Engineer: The target is Mini-ribonuclease 3 from Cyanophyceae, possibly one domain of it, and the binder is a 64-residue minibinder. The chemical problem is a mixed surface. The target offers acids (D55, E59, E87, E134) and bases (R63, R85, R118, K120, R121) close together, with greasy or aromatic patches between them (Y52, V81, V84, P119, Y127). A binder has to match each charge while still burying enough nonpolar surface.

Target sequence: MKPKEEEAKNEGDGVAKLDSSETPSLLVNTTQLPQPISQAQVQQISPSALAYLGDAIYELYVRIFFLLPQQRPESYHCLVVAQVRAETQALHLRSLTPHLRSNELEIVRRGRNAATGRPKRLNPEIYQQATSLETLVGYLYLTDYPRLIELLQKIHLEK

Starting binder sequence: NIIEILKREIKIVKKQIKEVQDVDSDDDDVDEWLDADNDEAYYLWKRLKRLEYLLRQFQELEQQ

This is the structural model for those sequences.
């Protein structure tokens, strides 16, 4: 029996303790893709396509991470933008590097040349590292979703 | 037509980048003048590159 009379007031406290600690786990649902693709299949996917996919998946993770507690739209946007800038993504890749497996390091290497164009004023190594992070994220999303989540959880997204 | 939509969106995003950077240049080569230290400009530049990627993919399909 739950004599919690708050059934009339629960809506006023919308986030009622339920999922604060589980918000990042919503991204980690291992059933979001129909099937993991094989290594042979992923070798047919260009690094550019992997980076394009990884760009979306990385930003989705960041958006979910900062979604709660709810903030003004401008503050929320600024938090997300800070995490998708090239220097921040390069820092994240460097922090993950000691934890990467040999096949993941190979994907990082291939991802250095995944993007066409580069802002001429941006340090080439920084841009290559940011692009490699996105390529790695795209790769793991398709081939090893639990591993992707393990690595993303090692990234320190604060500030 | 998706290709025409993408071309229009690319023009809009280039204009937005110019506005965010307060640039009066009519140089459409954004890679040459983008200030990547401007977080909002870089964010929009990434959107520009995603649109250009999609445009190329759809143009290649039309050639088949």
């Amino acid at each position: 029996m739950k004599p919690k009379e708050e059934e009339a007031k629960n809506e006023g406290d919308g986030v009622a303790k339920l999922d604060s600690s589980e918000t990042p786990s919503l991204l980690v649902n291992t059933t979001q893709l129909p099937q993991p693709i094989s290594q042979a299949q992923v070798q047919q996917i260009s690094p550019s396509a992997l980076a394009y996919l990884g760009d979306a998946i990385y930003e989705l993770y960041v958006r979910i991470f900062f979604l709660l507690p709810q903030q003004r739209p401008e503050s929320y946007h600024c938090l997300v933008v800070a995490q998708v800038r090239a220097e921040t993504q390069a820092l994240h890749l460097r922090s993950l590097t000691p934890h990467l497996r040999s096949n993941e390091l190979e994907i990082v290497r291939r991802g250095r040349n995944a993007a066409t164009g580069r802002p001429k004023r941006l340090n080439p190594e920084i841009y290559q590292q940011a692009t490699s992070l996105e390529t790695l994220v795209g790769y793991l999303y398709l081939t090893d979703y639990p591993r992707l989540i393990e690595l993303l959880q090692k990234i320190h997204l604060e500030k | 037509n998706i290709i025409e939509i993408l071309k229009r969106e690319i023009k809009i995003v280039k204009k937005q980048i110019k506005e965010v950077q307060d640039v009066d240049s009519d140089d459409d080569d954004v890679d040459e003048w983008l200030d990547a230290d401007n977080d909002e400009a870089y964010y929009l530049w990434k959107r520009l590159k995603r649109l250009e990627y999609l445009l190329r993919q759809f143009q290649e399909l039309e050639q088949q």

How does the starting binder meet that surface?

Analyst: With a loop and its second helix. In the loop, binder D31 and E32 lie by target R118 and K120, L34 by target P119, and A36 by target L122. On the helix, binder W45 covers target G117, R118, P119 and Y127, while Y43 reaches target E59, R63, H77, V81 and V84. Further along, R50 pairs with target D55, and Y53 and L54 rest on target Y52. All of this is modelled: structures and outcomes alike are calculated from predicted interfaces, and no experiment has tested them.

Engineer: Take the mutant E32A, D39P first. Binder E32 forms a salt bridge with target K120, and D39 forms one with target R85 while touching target V81. What happens when both acids go?

Analyst: The mutant comes out level with the starting design, so the running best is unchanged. A32 keeps only a faint contact with target K120, and P39 still rests on target R85. Perhaps neither salt bridge adds much here, though a loss and a gain could also be cancelling out.

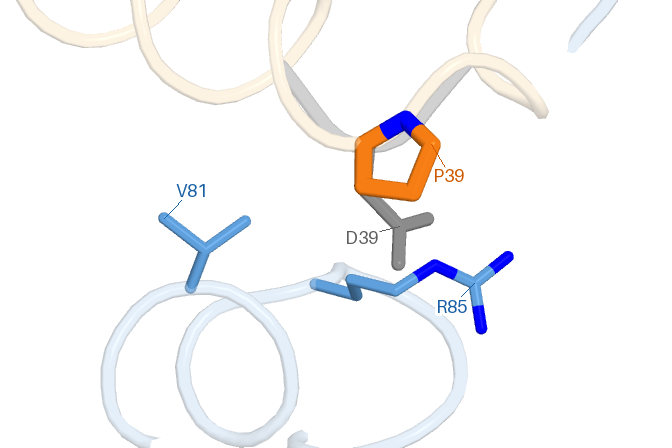
D39P in close-up, with the old side chain in gray, the new one in orange and target V81 and R85 in blue. These views use one predicted model apiece and draw its polar contacts as dashes; the text counts only contacts that most of the models share.

Engineer: Next, D31I with W45V. Binder D31 packs against target R118 and shares a backbone-to-backbone hydrogen bond with target K120. W45 spans target G117, R118, P119 and Y127.

Analyst: This mutant underperforms in silico by a wide margin, and the running best stays. The model no longer places the binder with confidence, so there are no new contacts to read. A likely factor is that valine is much smaller than tryptophan and has no aromatic ring to cover that patch, but D31I changes at the same time and could share the blame.

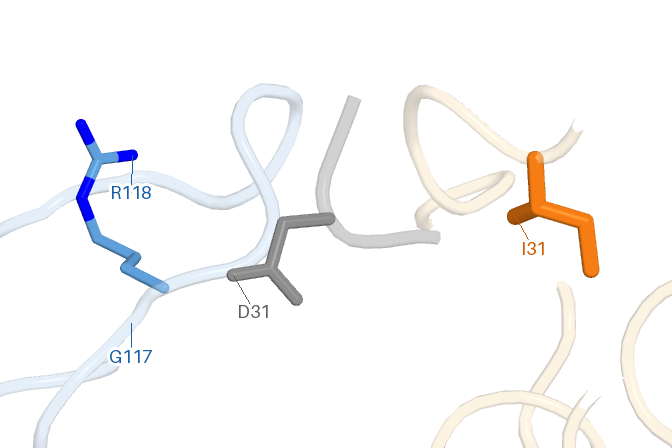
D31I laid onto the earlier design's pose, with target G117 and R118.

Engineer: What about W45K, R50L? That puts a charge where the tryptophan sits, and replaces an arginine that packs on target Y52 and pairs with target D55.

Analyst: Again a large predicted loss, again without a trustworthy pose, and nothing is carried forward. Lysine lacks the broad aromatic face of tryptophan, and leucine cannot pair with an acid. Either could matter, and this mutant doesn't separate them.

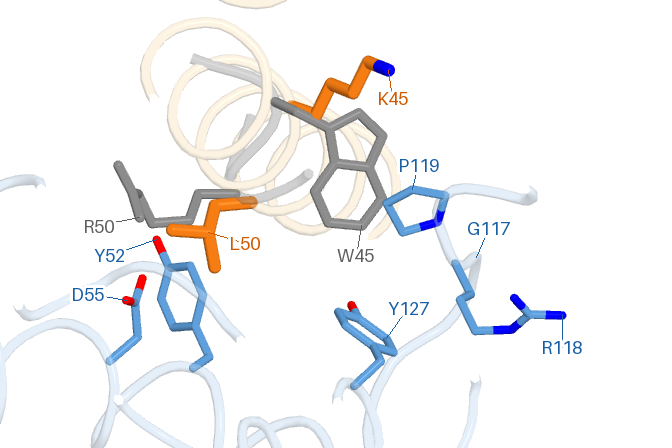
W45K and R50L laid onto the earlier design's pose, with target Y52, D55, G117, R118, P119 and Y127.

Engineer: Consider a gentler mutant, L34I, R56K. Binder L34 packs on target P119, and R56 only grazes target T116.

Analyst: No real change is predicted, and the running best stands. I34 still covers target P119, as expected from two side chains of equal size and similar greasiness. K56 has no lasting contact. Elsewhere, the side chain of binder D31 picks up a hydrogen bond to the backbone of target R118, and A36 now reaches target P119.

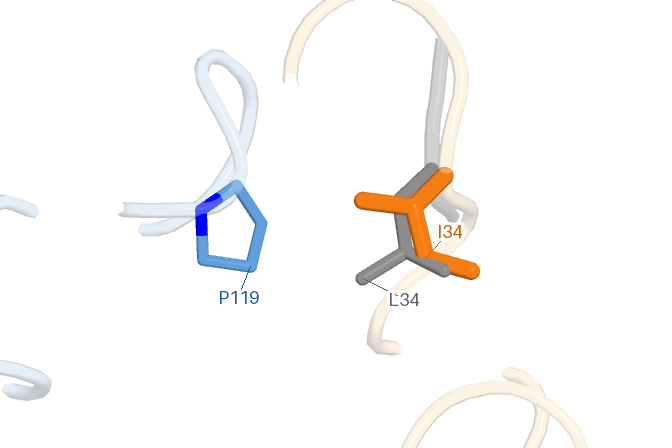
L34I in close-up, with target P119.

Engineer: Now D31S, D35S, which removes two loop acids. D31 has the contacts already described; D35 has no steady partner on the target.

Analyst: The mutant ties with the running best, which is kept. S31 retains the backbone hydrogen bond with target K120, which doesn't depend on an acidic side chain, but it no longer packs on target R118. Binder W45 loses its contacts with target G117 and R118, while the side chain of K49 gains a hydrogen bond to the backbone of target T116. Those shifts may offset each other.

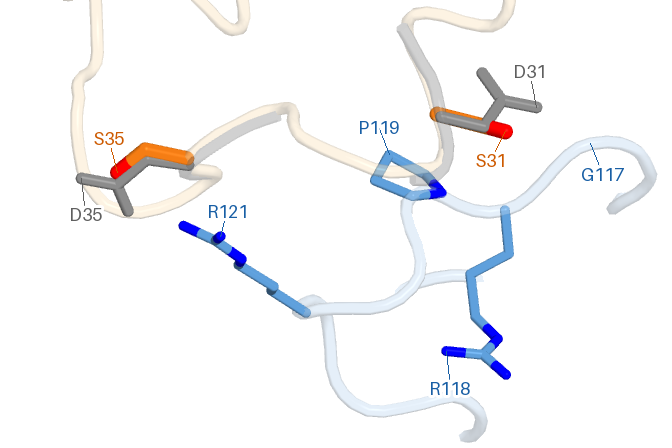
D31S and D35S in close-up, with target G117, R118, P119 and R121.

Engineer: Try R50V, R56S. Here R50 again gives up its packing on target Y52 and its salt bridge with target D55, and R56 its slight touch on target T116.

Analyst: A predicted loss, so the running best remains. V50 still packs on target Y52, but the salt bridge is gone, and S56 touches nothing steadily. The missing charge pair with target D55 is the likelier reason, since R56 had little contact to lose.

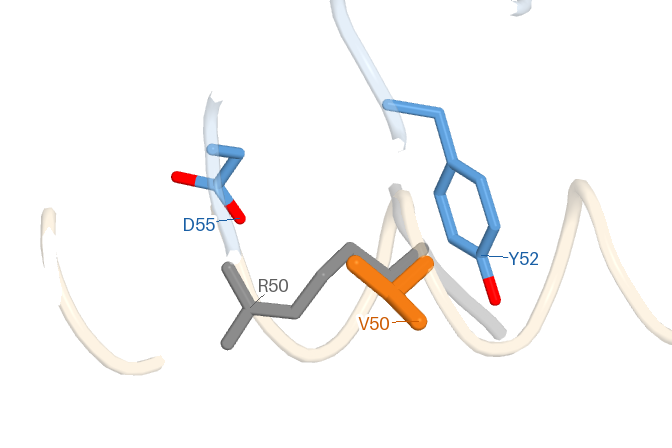
R50V in close-up, with target Y52 and D55.

Engineer: The mutant I12E, R47K sits away from the contacts. I12 is on the first helix, R47 on the second, and neither touches the target steadily.

Analyst: It outperforms the running best in silico, so both mutations are carried forward. Yet E12 and K47 don't touch the target either. The contacts don't explain the gain, and the two mutations can't be told apart.

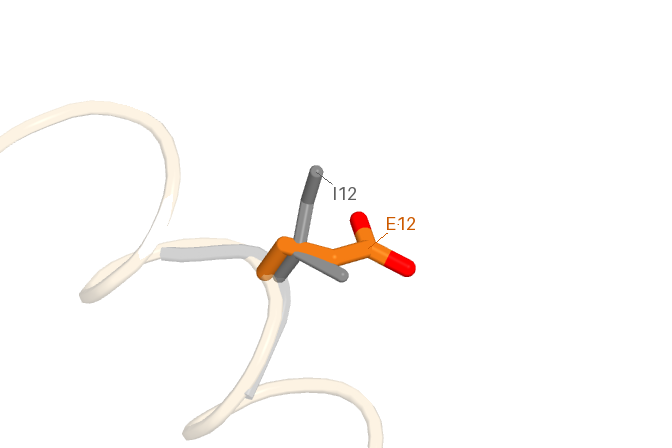
I12E in close-up, with no target residue near enough to be drawn.

Engineer: On that new background, E40R, L54M. Binder E40 packs on target H77 and hydrogen-bonds to it, and L54 packs on target Y52.

Analyst: This one underperforms, and the running best holds. R40 finds no steady partner, so the link to target H77 disappears, while M54 keeps its place on target Y52. The lost hydrogen bond is the most visible cost, although L54M can't be cleared.

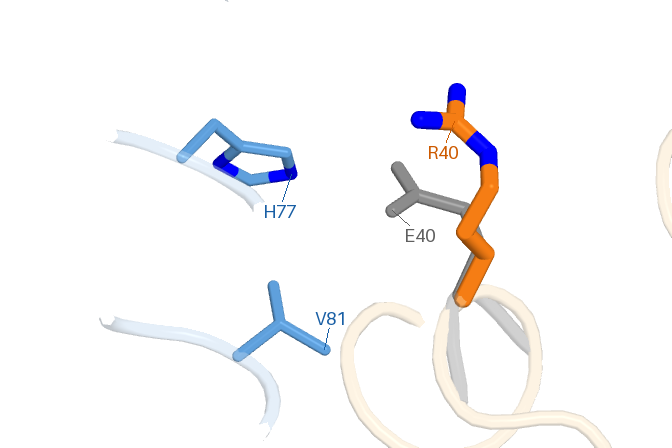
E40R in close-up, with target H77 and V81.

Engineer: E32Q, Y53T next. In the running best, binder E32 packs on target K120, and Y53 lies against target S48 and Y52.

Analyst: A predicted loss; neither mutation is kept. Q32 barely reaches target K120, and T53 has no steady contact at all. Threonine is small and has no ring, which probably leaves the area around target Y52 less well covered. E32A came out neutral earlier, in another pair, so position 32 is the weaker suspect.

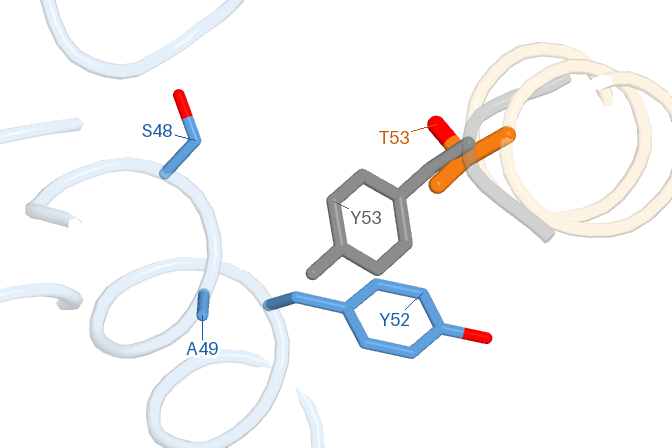
Y53T in close-up, with target S48, A49 and Y52.

Engineer: D39Q, R50T swaps two charged residues for neutral, polar ones. D39 touches target V81 and R85 and pairs with the latter; R50 packs on target Y52 and pairs with target D55.

Analyst: The predicted loss is large, and the running best is unchanged. Q39 still touches target R85, and T50 still packs on target Y52, but both salt bridges are gone, and binder Y53 no longer packs on target S48. Threonine's inability to pair with target D55 is a plausible cause, in line with R50V. How much D39Q adds is unclear.

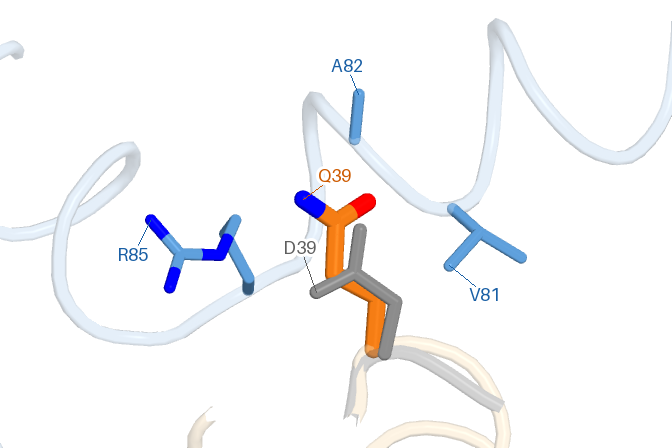
D39Q in close-up, with target V81, A82 and R85.

Engineer: Then D31E, D39Q. The first keeps the charge on a longer side chain beside target R118; the second repeats the glutamine facing target R85.

Analyst: It falls short of the running best, which stays. E31 keeps the backbone hydrogen bond with target K120 and adds packing on target P119. Q39 keeps target R85 but loses target V81 and the salt bridge, and binder W45 drops its contact with target R118. The contacts are mixed and don't settle which mutation costs more.

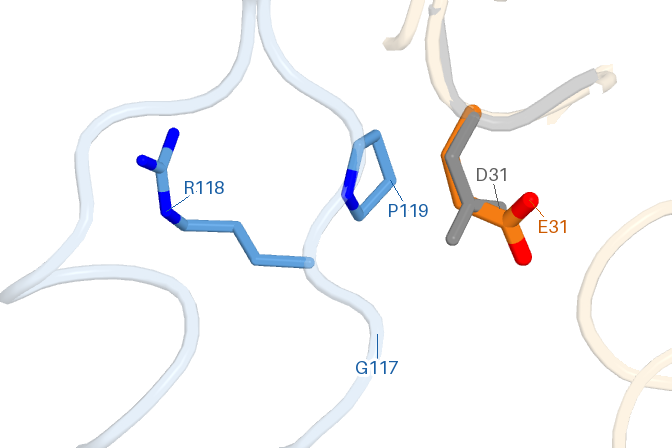
D31E in close-up, with target G117, R118 and P119.

Engineer: D37Y, D39V looks tempting. Binder D37 sits near target E87, acid beside acid, and D39 has its usual place by target V81 and R85.

Analyst: The mutant nevertheless shows a large predicted loss, and the running best is kept. Y37 packs on target E87 and L122, V39 holds target V81 and R85, and A36 gains target P119. The one listed contact to vanish outright, besides the D39 salt bridge, is binder E40's packing on target H77. That seems too little to explain such a drop.

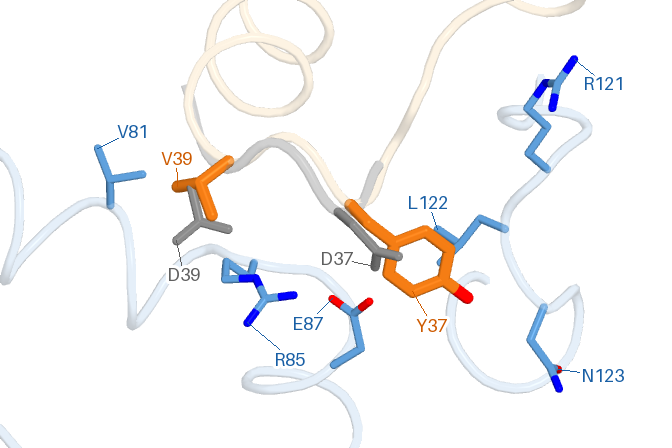
D37Y and D39V in close-up, with target V81, R85, E87, R121, L122 and N123.

Engineer: And A36P, D39A? A36 packs on target L122, and D39 again gives up its salt bridge with target R85.

Analyst: Here there is a predicted gain, and both mutations join the running best. P36 covers target R121 as well as L122, while A39 still packs on target R85. Proline's larger nonpolar surface may help at this loop, but the pair doesn't show how the gain is shared.

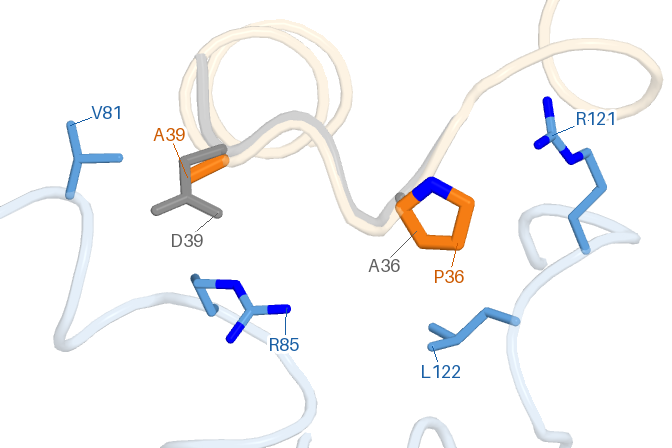
A36P and D39A in close-up, with target V81, R85, R121 and L122.

Engineer: From there, Y42F, L54I. Binder Y42 packs on target R85, A86 and P119, and L54 on target Y52.

Analyst: A predicted loss, so neither is adopted. F42 keeps all three contacts, whereas I54 hardly meets target Y52. The weaker nonpolar contact at 54 is the more visible reason, though losing tyrosine's hydroxyl at 42 could also count.

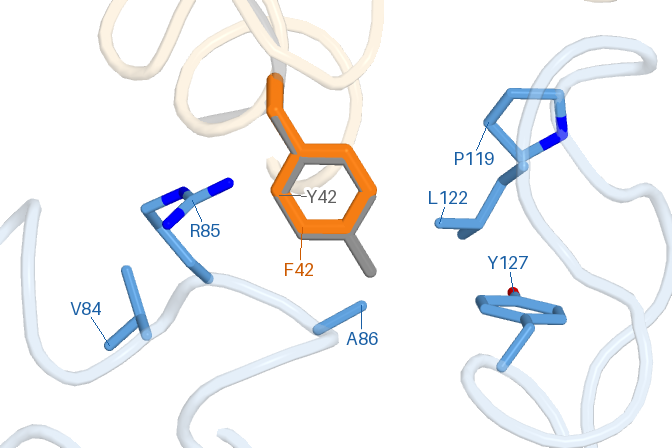
Y42F in close-up, with target V84, R85, A86, P119, L122 and Y127.

Engineer: P36A, Y53F reverses the recent proline and strips the hydroxyl from Y53. P36 packs on target R121 and L122, Y53 on target Y52.

Analyst: It underperforms heavily, and the running best keeps both P36 and Y53. A36 retains only target L122, and binder D37 loses a salt bridge with target R85. F53 actually adds target A49 to Y52. The smaller contact at 36 is consistent with the loss, but Y53F may contribute too.

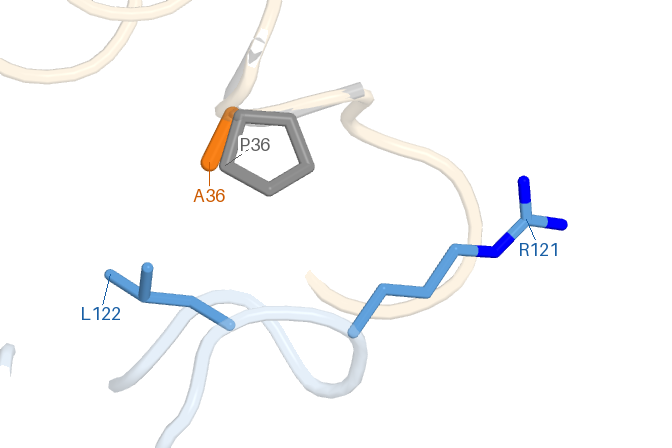
P36A in close-up, with target R121 and L122.

Engineer: What of E32M, Y53E? E32 packs on target K120, and Y53 on target Y52.

Analyst: Another predicted loss, with the running best unchanged. M32 still packs on target K120, but E53 has no steady contact. Losing the aromatic ring beside target Y52 fits the result, as it did with Y53T.

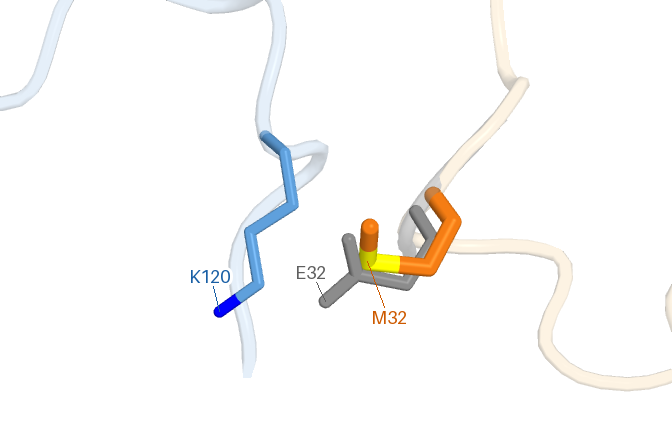
E32M in close-up, with target K120.

Engineer: That is the last mutant. Which design stands as the overall best?

Analyst: The one carrying I12E, R47K, A36P and D39A, with a large predicted gain over the start.

Final binder sequence: NIIEILKREIKEVKKQIKEVQDVDSDDDDVDEWLDPDNAEAYYLWKKLKRLEYLLRQFQELEQQ

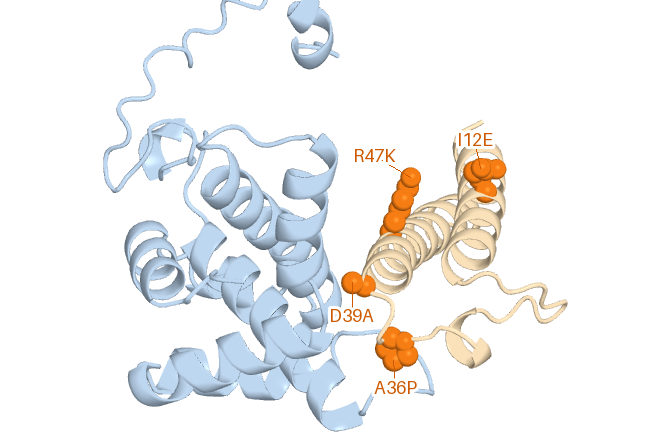
The whole final complex, target in pale blue and binder in pale orange, with the side chains that differ from the start as orange spheres.

Engineer: So what does this target want from a binder?

Analyst: The predictions favor a large aromatic at binder 45, over target G117, R118, P119 and Y127; both replacements of W45 came with large losses, though always alongside another mutation. They favor arginine at 50, which can pack on target Y52 and pair with target D55. Leucine, valine and threonine all lack that charge, and every mutant carrying one lost ground. Tyrosine is the safest choice at 53, since threonine, glutamate and even phenylalanine appeared only in losing pairs. Leucine at 54 and glutamate at 40, facing target H77, look worth keeping on thinner evidence.

In the loop, proline at 36 is favored beside target R121 and L122, and a greasy residue at 34 suits target P119. Positions 31 and 32 tolerate some changes: D31S and E32A each sat in a neutral pair. At 39, a salt bridge with target R85 isn't essential, because alanine belongs to the best design and proline was neutral, while glutamine and valine appeared only in losing pairs. Avoid trading away the aromatics at 45 and 53 or the charge at 50, and don't assume that removing an acid near target E87 will help, since D37Y came with a large loss. Finally, I12E and R47K show that a predicted gain can arise away from the interface, for reasons the contacts don't reveal.